User: What chemical problem does this site pose for a nanobody? The target is a bacterial HTH iclR-type domain-containing protein.

Target sequence: MSNGCVTPDGRLSDRALMLLKLLKERGKLTDTDIAELTQRPLFQVRSSLRELTNAGFLKQDGNYYLLTEKAEEAILQT

Starting nanobody: EVQLVESGGGLVQAGGSLRLFCAASGFTFRIYSMAWLRQAPGKRREWVATIKFDGETKYADSVKDRFTISRDNAKNTVSLQMNSLKPEDTAIYFCARLLPAEDPLDEEGYSYWGQGTQVTVSS

Modelled complex:
């Protein structure tokens, strides 16, 4: 559970949803930005970001992570 | 280490202007909201203005339309342009960083690391 952001059926954990809401508030952030703001170890943040990106919730622009439309919709359904 | 260094204070006649500067280091400046506070002799420290990470600004009623807060993320600086100064603006002015709460969507409280800069407005 500590690294599980997305269930096999594509649903978000509460921790993953909080990370998406942070990105919605901030626009775009790097992995180190997220680690600083959440006070989480960088390796845990990177693992979460990779999982969410692979699941289609995040996209990258250089070193920045941004929400996809899928993530925006997921935030609205909560 | 986090450092905030204020400068630009001085003695000015009422109606005059000053521009304060705050140099920030030791943290990722662009992701934090920043503020100016002031403390007049014998009074409690009071909030003056805030500039959010995204550039949105807010002002205390007593300084609205006279003061302008701004930031430069390339230079890691916050500025406070103070126009139409009044004797009641006399205070030590402090630059502060807003602290993240345990919920990173909330920002509460301030961190102060500098000595402040004195502004004195004479009649």
């Amino acid at each position: 559970m500590s690294n599980g952001c997305v269930t096999p059926d594509g649903r978000l954990s509460d921790r993953a949803l909080m990370l998406l809401k942070l990105l919605k508030e901030r626009g775009k952030l790097t992995d180190t930005d997220i680690a600083e703001l959440t006070q989480r170890p960088l390796f845990q943040v990177r693992s979460s970001l990779r999982e969410l990106t692979n699941a289609g919730f995040l996209k990258q622009d250089g070193n920045y992570y941004l929400l996809t439309e899928k993530a925006e919709e997921a935030i609205l359904q909560t | 280490e986090v450092q905030l260094v204020e400068s630009g204070g001085g003695l000015v006649q009422a109606g005059g202007s000053l521009r304060l500067f705050c140099a920030a280091s030791g943290f990722t400046f662009r992701i934090y909201s920043m503020a100016w506070l002031r403390q007049a002799p014998g009074k409690r420290r009071e909030w003056v203005a805030t500039i959010k990470f995204d550039g949105e600004t807010k002002y205390a009623d007593s300084v609205k339309d006279r003061f302008t807060i701004s930031r430069d993320n390339a230079k890691n600086t916050v500025s406070l342009q103070m126009n139409s100064l009044k004797p009641e603006d006399t205070a030590i002015y402090f630059c502060a960083r807003l602290l993240p709460a345990e919920d990173p969507l909330d920002e509460e409280g301030y961190s102060y690391w500098g000595q402040g800069t004195q502004v004195t407005v004479s009649s």

Expert: The site is mostly helical and mixes acidic, basic and hydrophobic side chains. A binder has to cover the greasy parts while compensating any charged groups it takes out of water. All structures and binding outcomes here are computed, and none is measured. Numbering runs sequentially along each chain, without an antibody scheme.

In the starting model, CDR1 residues T28 and Y32 hydrogen-bond to target E36, R30 pairs with target D33, and I31 lies against target D33, E36 and L37. In CDR2, K52 pairs with target E25, and F53 rests on target E25 and R26. In CDR3, L105 covers target M18, K21 and L22, and E107 pairs with target R26.

User: Call the best design so far the incumbent. Would a nanobody mutant with I31->N and F53->W outcompete it?

Expert: No, it is predicted to lose. The model cannot place this mutant reliably, so its contacts are unknown. Asparagine puts a polar amide where isoleucine meets target L37, and tryptophan may be too bulky beside target E25 and R26. Either substitution could be responsible.

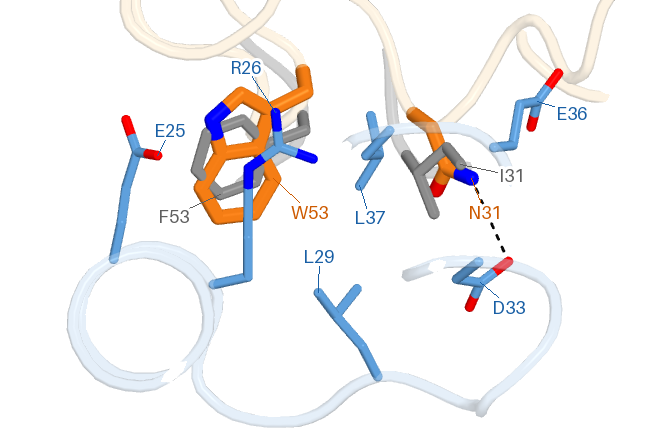
I31->N and F53->W, with old side chains gray, new ones orange, and target residues including E25, R26, D33, E36 and L37 blue. Here and below, any dashes link polar atoms that lie close in one sampled model; a bond that most other predictions lack is treated as absent in the text.

User: Summarise the binding consequence of E107->L.

Expert: Essentially unaltered binding is predicted, so the incumbent stays. The salt bridge to target R26 disappears, leucine finds no lasting partner, and the nanobody shifts. That ion pair seems dispensable, perhaps because water competes for both charges.

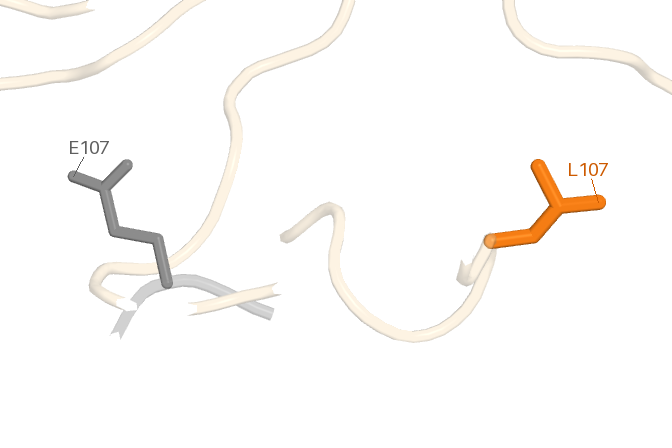
E107->L, with the old binder laid onto the new pose and no target residue near enough to draw.

User: Is R30->N with Y32->S an improvement or a regression?

Expert: A large predicted regression, with no dependable bound structure. Asparagine lacks the charge and reach that arginine uses to pair with target D33. Serine keeps a hydroxyl but loses the ring that carries it to target E36 and lies against that residue. The two effects cannot be separated here.

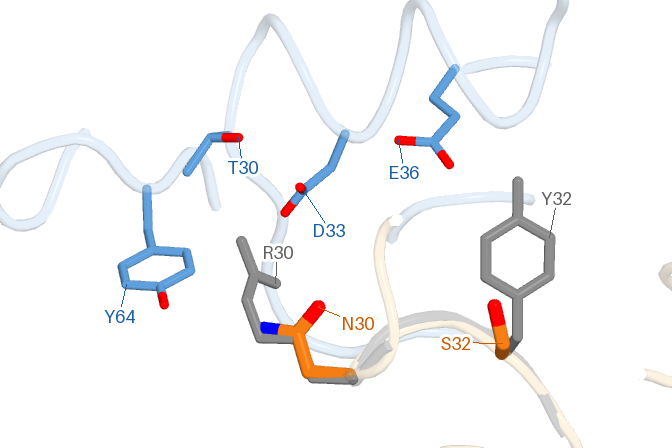
R30->N and Y32->S laid onto the earlier pose, near target T30, D33, E36 and Y64.

User: In the computational model, does T28->K tighten or loosen the complex?

Expert: It loosens the modelled complex and leaves its geometry uncertain. A lysine near target E36 sounds attractive, but threonine already hydrogen-bonds to that glutamate. A long, flexible cation is probably a poor replacement for a short, well-placed hydroxyl.

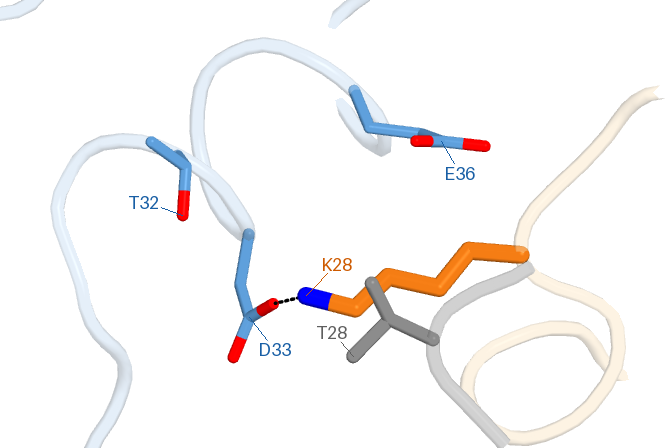
T28->K beside target T32, D33 and E36.

User: Before I put I31->K with L105->E on the order sheet, does it hurt binding?

Expert: Yes, predicted binding suffers badly, and no convincing arrangement emerges. Both substitutions put charges where hydrocarbon meets the target, at L37 for binder I31 and at M18 and L22 for binder L105. Opposite charges lie nearby, but they may not repay the cost of shedding water.

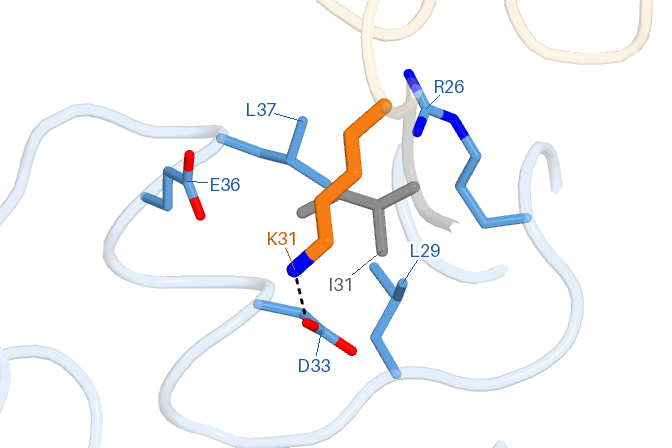
I31->K among target R26, L29, D33, E36 and L37.

User: Would the Y32->L mutant outcompete the incumbent?

Expert: No, the prediction has it losing. Tyrosine both leans on target E36 and hydrogen-bonds to it, and a leucine side chain cannot make that bond. The mutant's placement is unresolved, but hydrophobic bulk alone appears insufficient here.

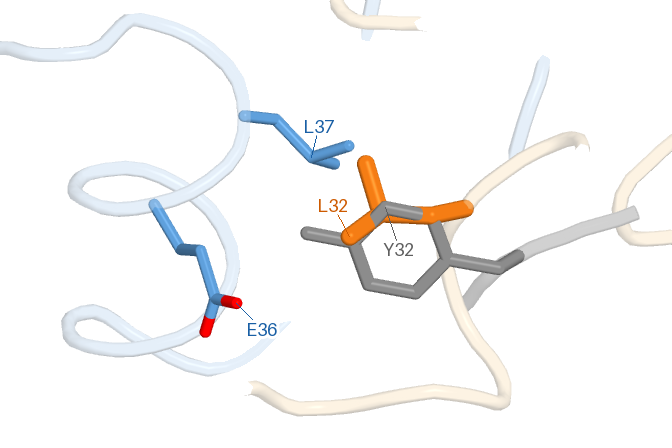
Y32->L beside target E36 and L37.

User: Summarise what L105->V does to binding.

Expert: Computed binding is about the same, and the substitution is not kept. The shorter valine gives up leucine's hold on target M18, K21 and L22, the pose moves, and binder F53 comes off target E25. These losses do not explain the even result, though they suggest that the L105 contacts are not essential.

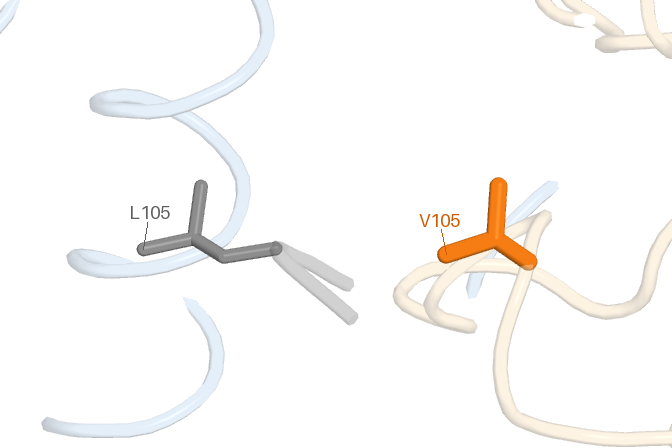
L105->V, with the old binder laid onto the new pose and no target residue within drawing range.

User: Is F27->W an improvement or a regression?

Expert: A regression, by prediction. Binder F27 only grazes target E36, and the mutant has no trustworthy pose, so contacts explain little. This position often supports the CDR1 loop, and a larger ring might disturb the neighbours that do engage the target.

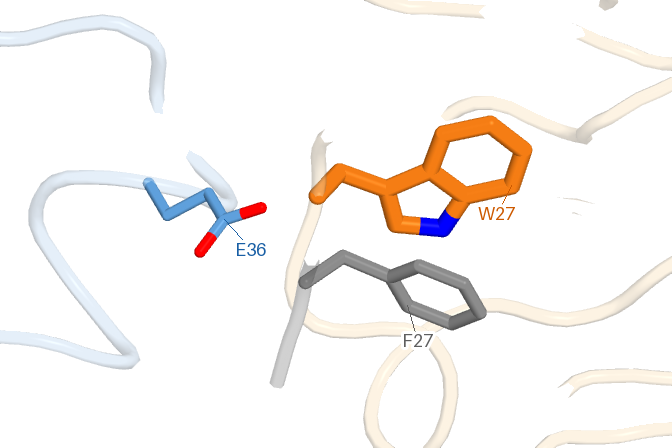
F27->W near target E36.

User: Does R30->M with F53->K tighten or loosen the complex?

Expert: It greatly loosens the modelled complex, which no longer settles into a clear arrangement. Methionine is long but cannot form the salt bridge to target D33. Lysine removes the aromatic face lying on target E25 and R26, and it may repel that arginine. Both mutants lacking binder R30 fare very poorly, although each carries a second substitution.

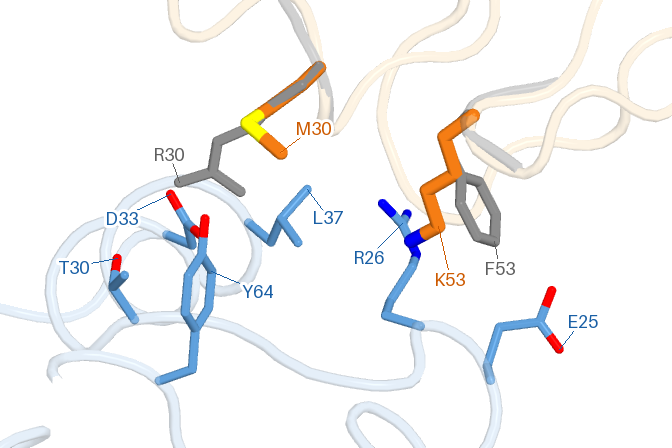
R30->M and F53->K laid onto the earlier pose, with target residues including E25, R26 and D33.

User: Before I order I31->L with F53->Y, does it hurt binding?

Expert: No, it is predicted to help greatly, and this mutant becomes the incumbent. Like isoleucine, L31 sits against target D33, E36 and L37 and keeps a backbone hydrogen bond with target R26. Y53 preserves the ring contact with target E25 and R26 while adding a hydrogen bond to E25. That bond is a tempting explanation, but the pose also shifts and leucine's shape may fit better, so the credit belongs to the pair.

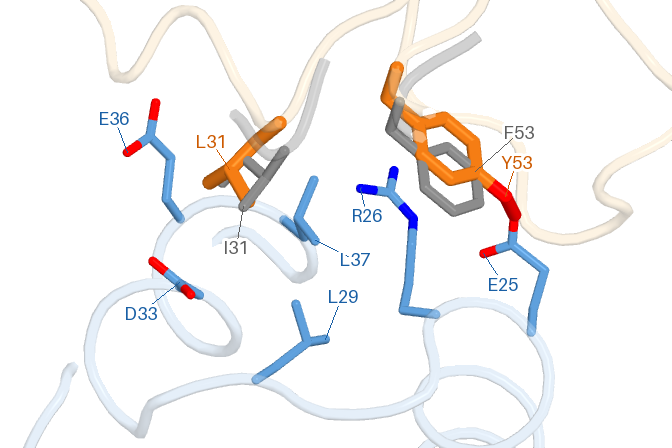
I31->L and F53->Y with target E25, R26, L29, D33, E36 and L37.

User: Would T28->H outcompete this new incumbent?

Expert: No, it is expected to lose heavily. Binder T28 now holds target E36 through both backbone and side-chain hydrogen bonds, whereas histidine merely touches it. As with lysine, the larger residue probably cannot reproduce threonine's close bonding geometry.

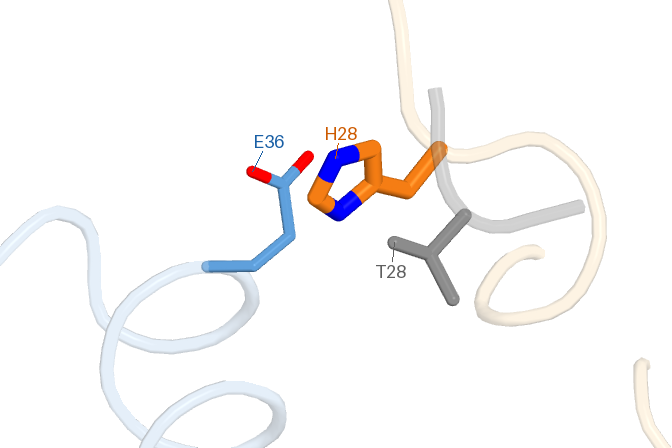
T28->H beside target E36.

User: Summarise the consequence of L31->I with E102->W.

Expert: Reduced binding is predicted. Isoleucine keeps the same target partners as leucine, while W102 loses the contact that glutamate makes with target M18. That loss could matter, as could the branching at binder position 31, so this does not establish that leucine is the better isomer.

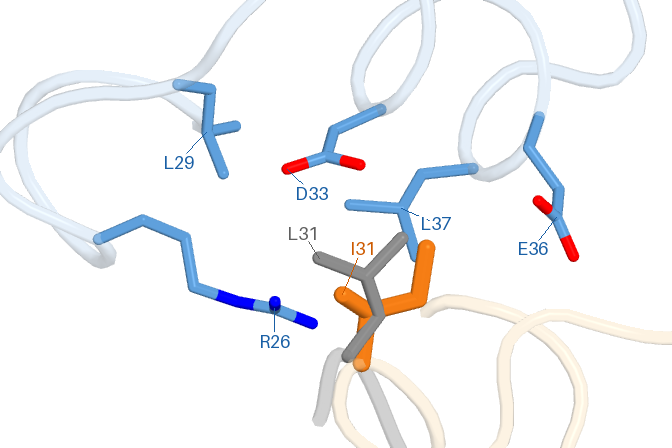
L31->I among target R26, L29, D33, E36 and L37.

User: Is Y53->E with P100->I an improvement or a regression?

Expert: A regression in the model. E53 gains a salt bridge to target R26 but loses tyrosine's contacts with target E25, whose charge may repel it. I100 touches target L37 as proline does, though it may leave CDR3 floppier. A new salt bridge does not guarantee a net gain.

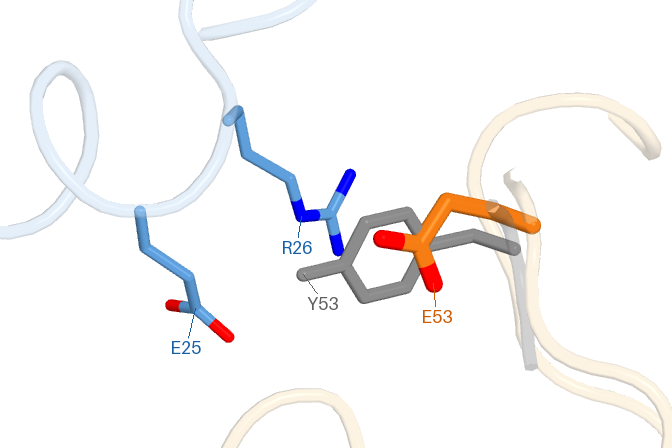
Y53->E beside target E25 and R26.

User: Does T28->R with Y32->R tighten or loosen the complex?

Expert: It loosens the computed complex sharply, leaving no credible pose. Both residues that hydrogen-bond to target E36 are replaced by long cations. Together with the earlier mutants at these positions, this suggests that fit around E36 matters more than opposite charge.

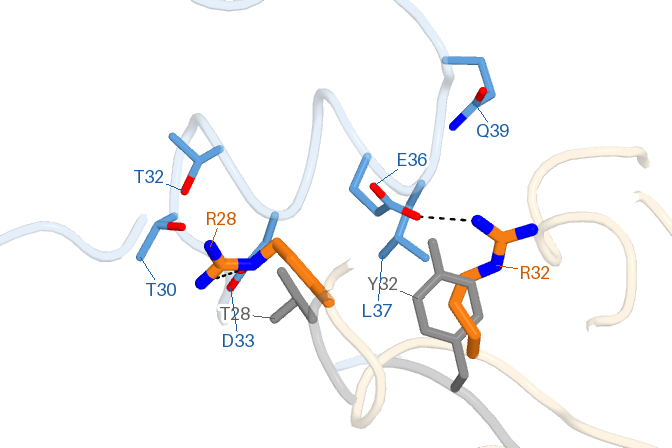
T28->R and Y32->R with target residues including D33, E36, L37 and Q39.

User: Before A101->L goes on the order sheet, does it hurt binding?

Expert: No, predicted binding improves, and the substitution is carried forward. Alanine has no consistent contact, whereas leucine reaches target K21, L22 and E25, plausibly covering L22 and the hydrocarbon stems of the charged residues. Elsewhere, binder Y32 gains a hydrogen bond to the backbone of target E36, while binder Y53 loses its bond to target E25.

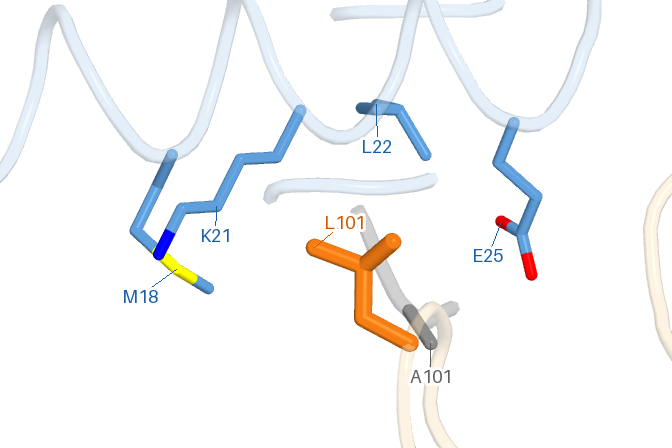
A101->L, with the old binder laid onto the new pose, near target M18, K21, L22 and E25.

User: Would the S111->D mutant outcompete the incumbent?

Expert: Yes, the prediction says it would, and it becomes the incumbent. Neither serine nor aspartate keeps in touch with the target, so contacts do not explain the gain. An effect on CDR3 shape or overall charge is possible.

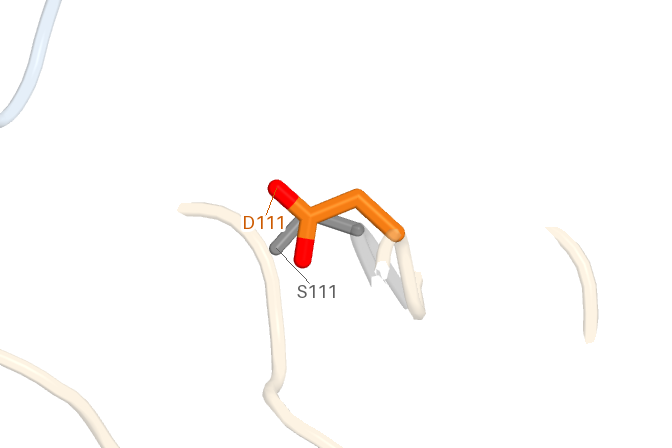
S111->D, with no target residue close enough to draw.

User: Which design is best overall?

Expert: The one carrying I31->L, F53->Y, A101->L and S111->D. It is predicted to bind far better than the start, and its interface is modelled with confidence.

Final sequence: EVQLVESGGGLVQAGGSLRLFCAASGFTFRLYSMAWLRQAPGKRREWVATIKYDGETKYADSVKDRFTISRDNAKNTVSLQMNSLKPEDTAIYFCARLLPLEDPLDEEGYDYWGQGTQVTVSS

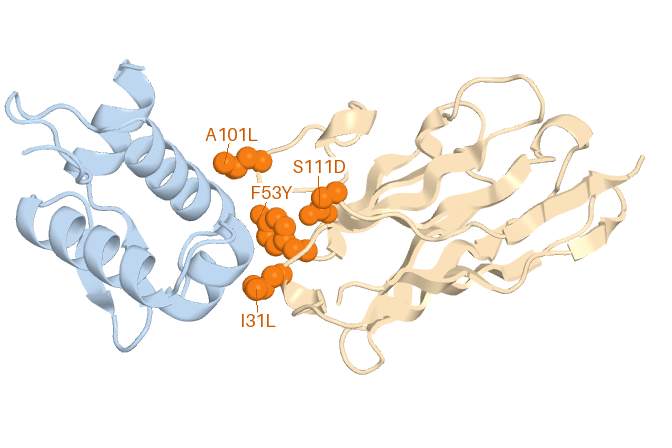
The whole final complex, with the target pale blue, the binder pale orange, and side chains that differ from the start as orange spheres.

User: What does this target want from a binder?

Expert: The predictions favor a closely fitted CDR1: a small hydrogen-bonding T28 and an aromatic, hydroxyl-bearing Y32 at target E36, a positive R30 at target D33, and an aliphatic L31 against target D33, E36 and L37. In CDR2 they favor a tyrosine at position 53, lying across target E25 and R26, though its benefit is seen only together with L31.

In CDR3, P100 rests on target L37, and a leucine at 101 is favored for reaching target K21, L22 and E25. Binder D111 is preferred for unclear reasons, while positions 105 and 107 tolerate valine and leucine respectively.

The predictions argue against enlarging binder F27 or T28 and against replacing Y32. With less certainty, since those substitutions come in pairs, they also disfavor removing binder R30, making position 31 polar, or putting a charge at 53. Above all, they discourage trading a well-fitted contact for a charge simply because an opposite charge lies nearby.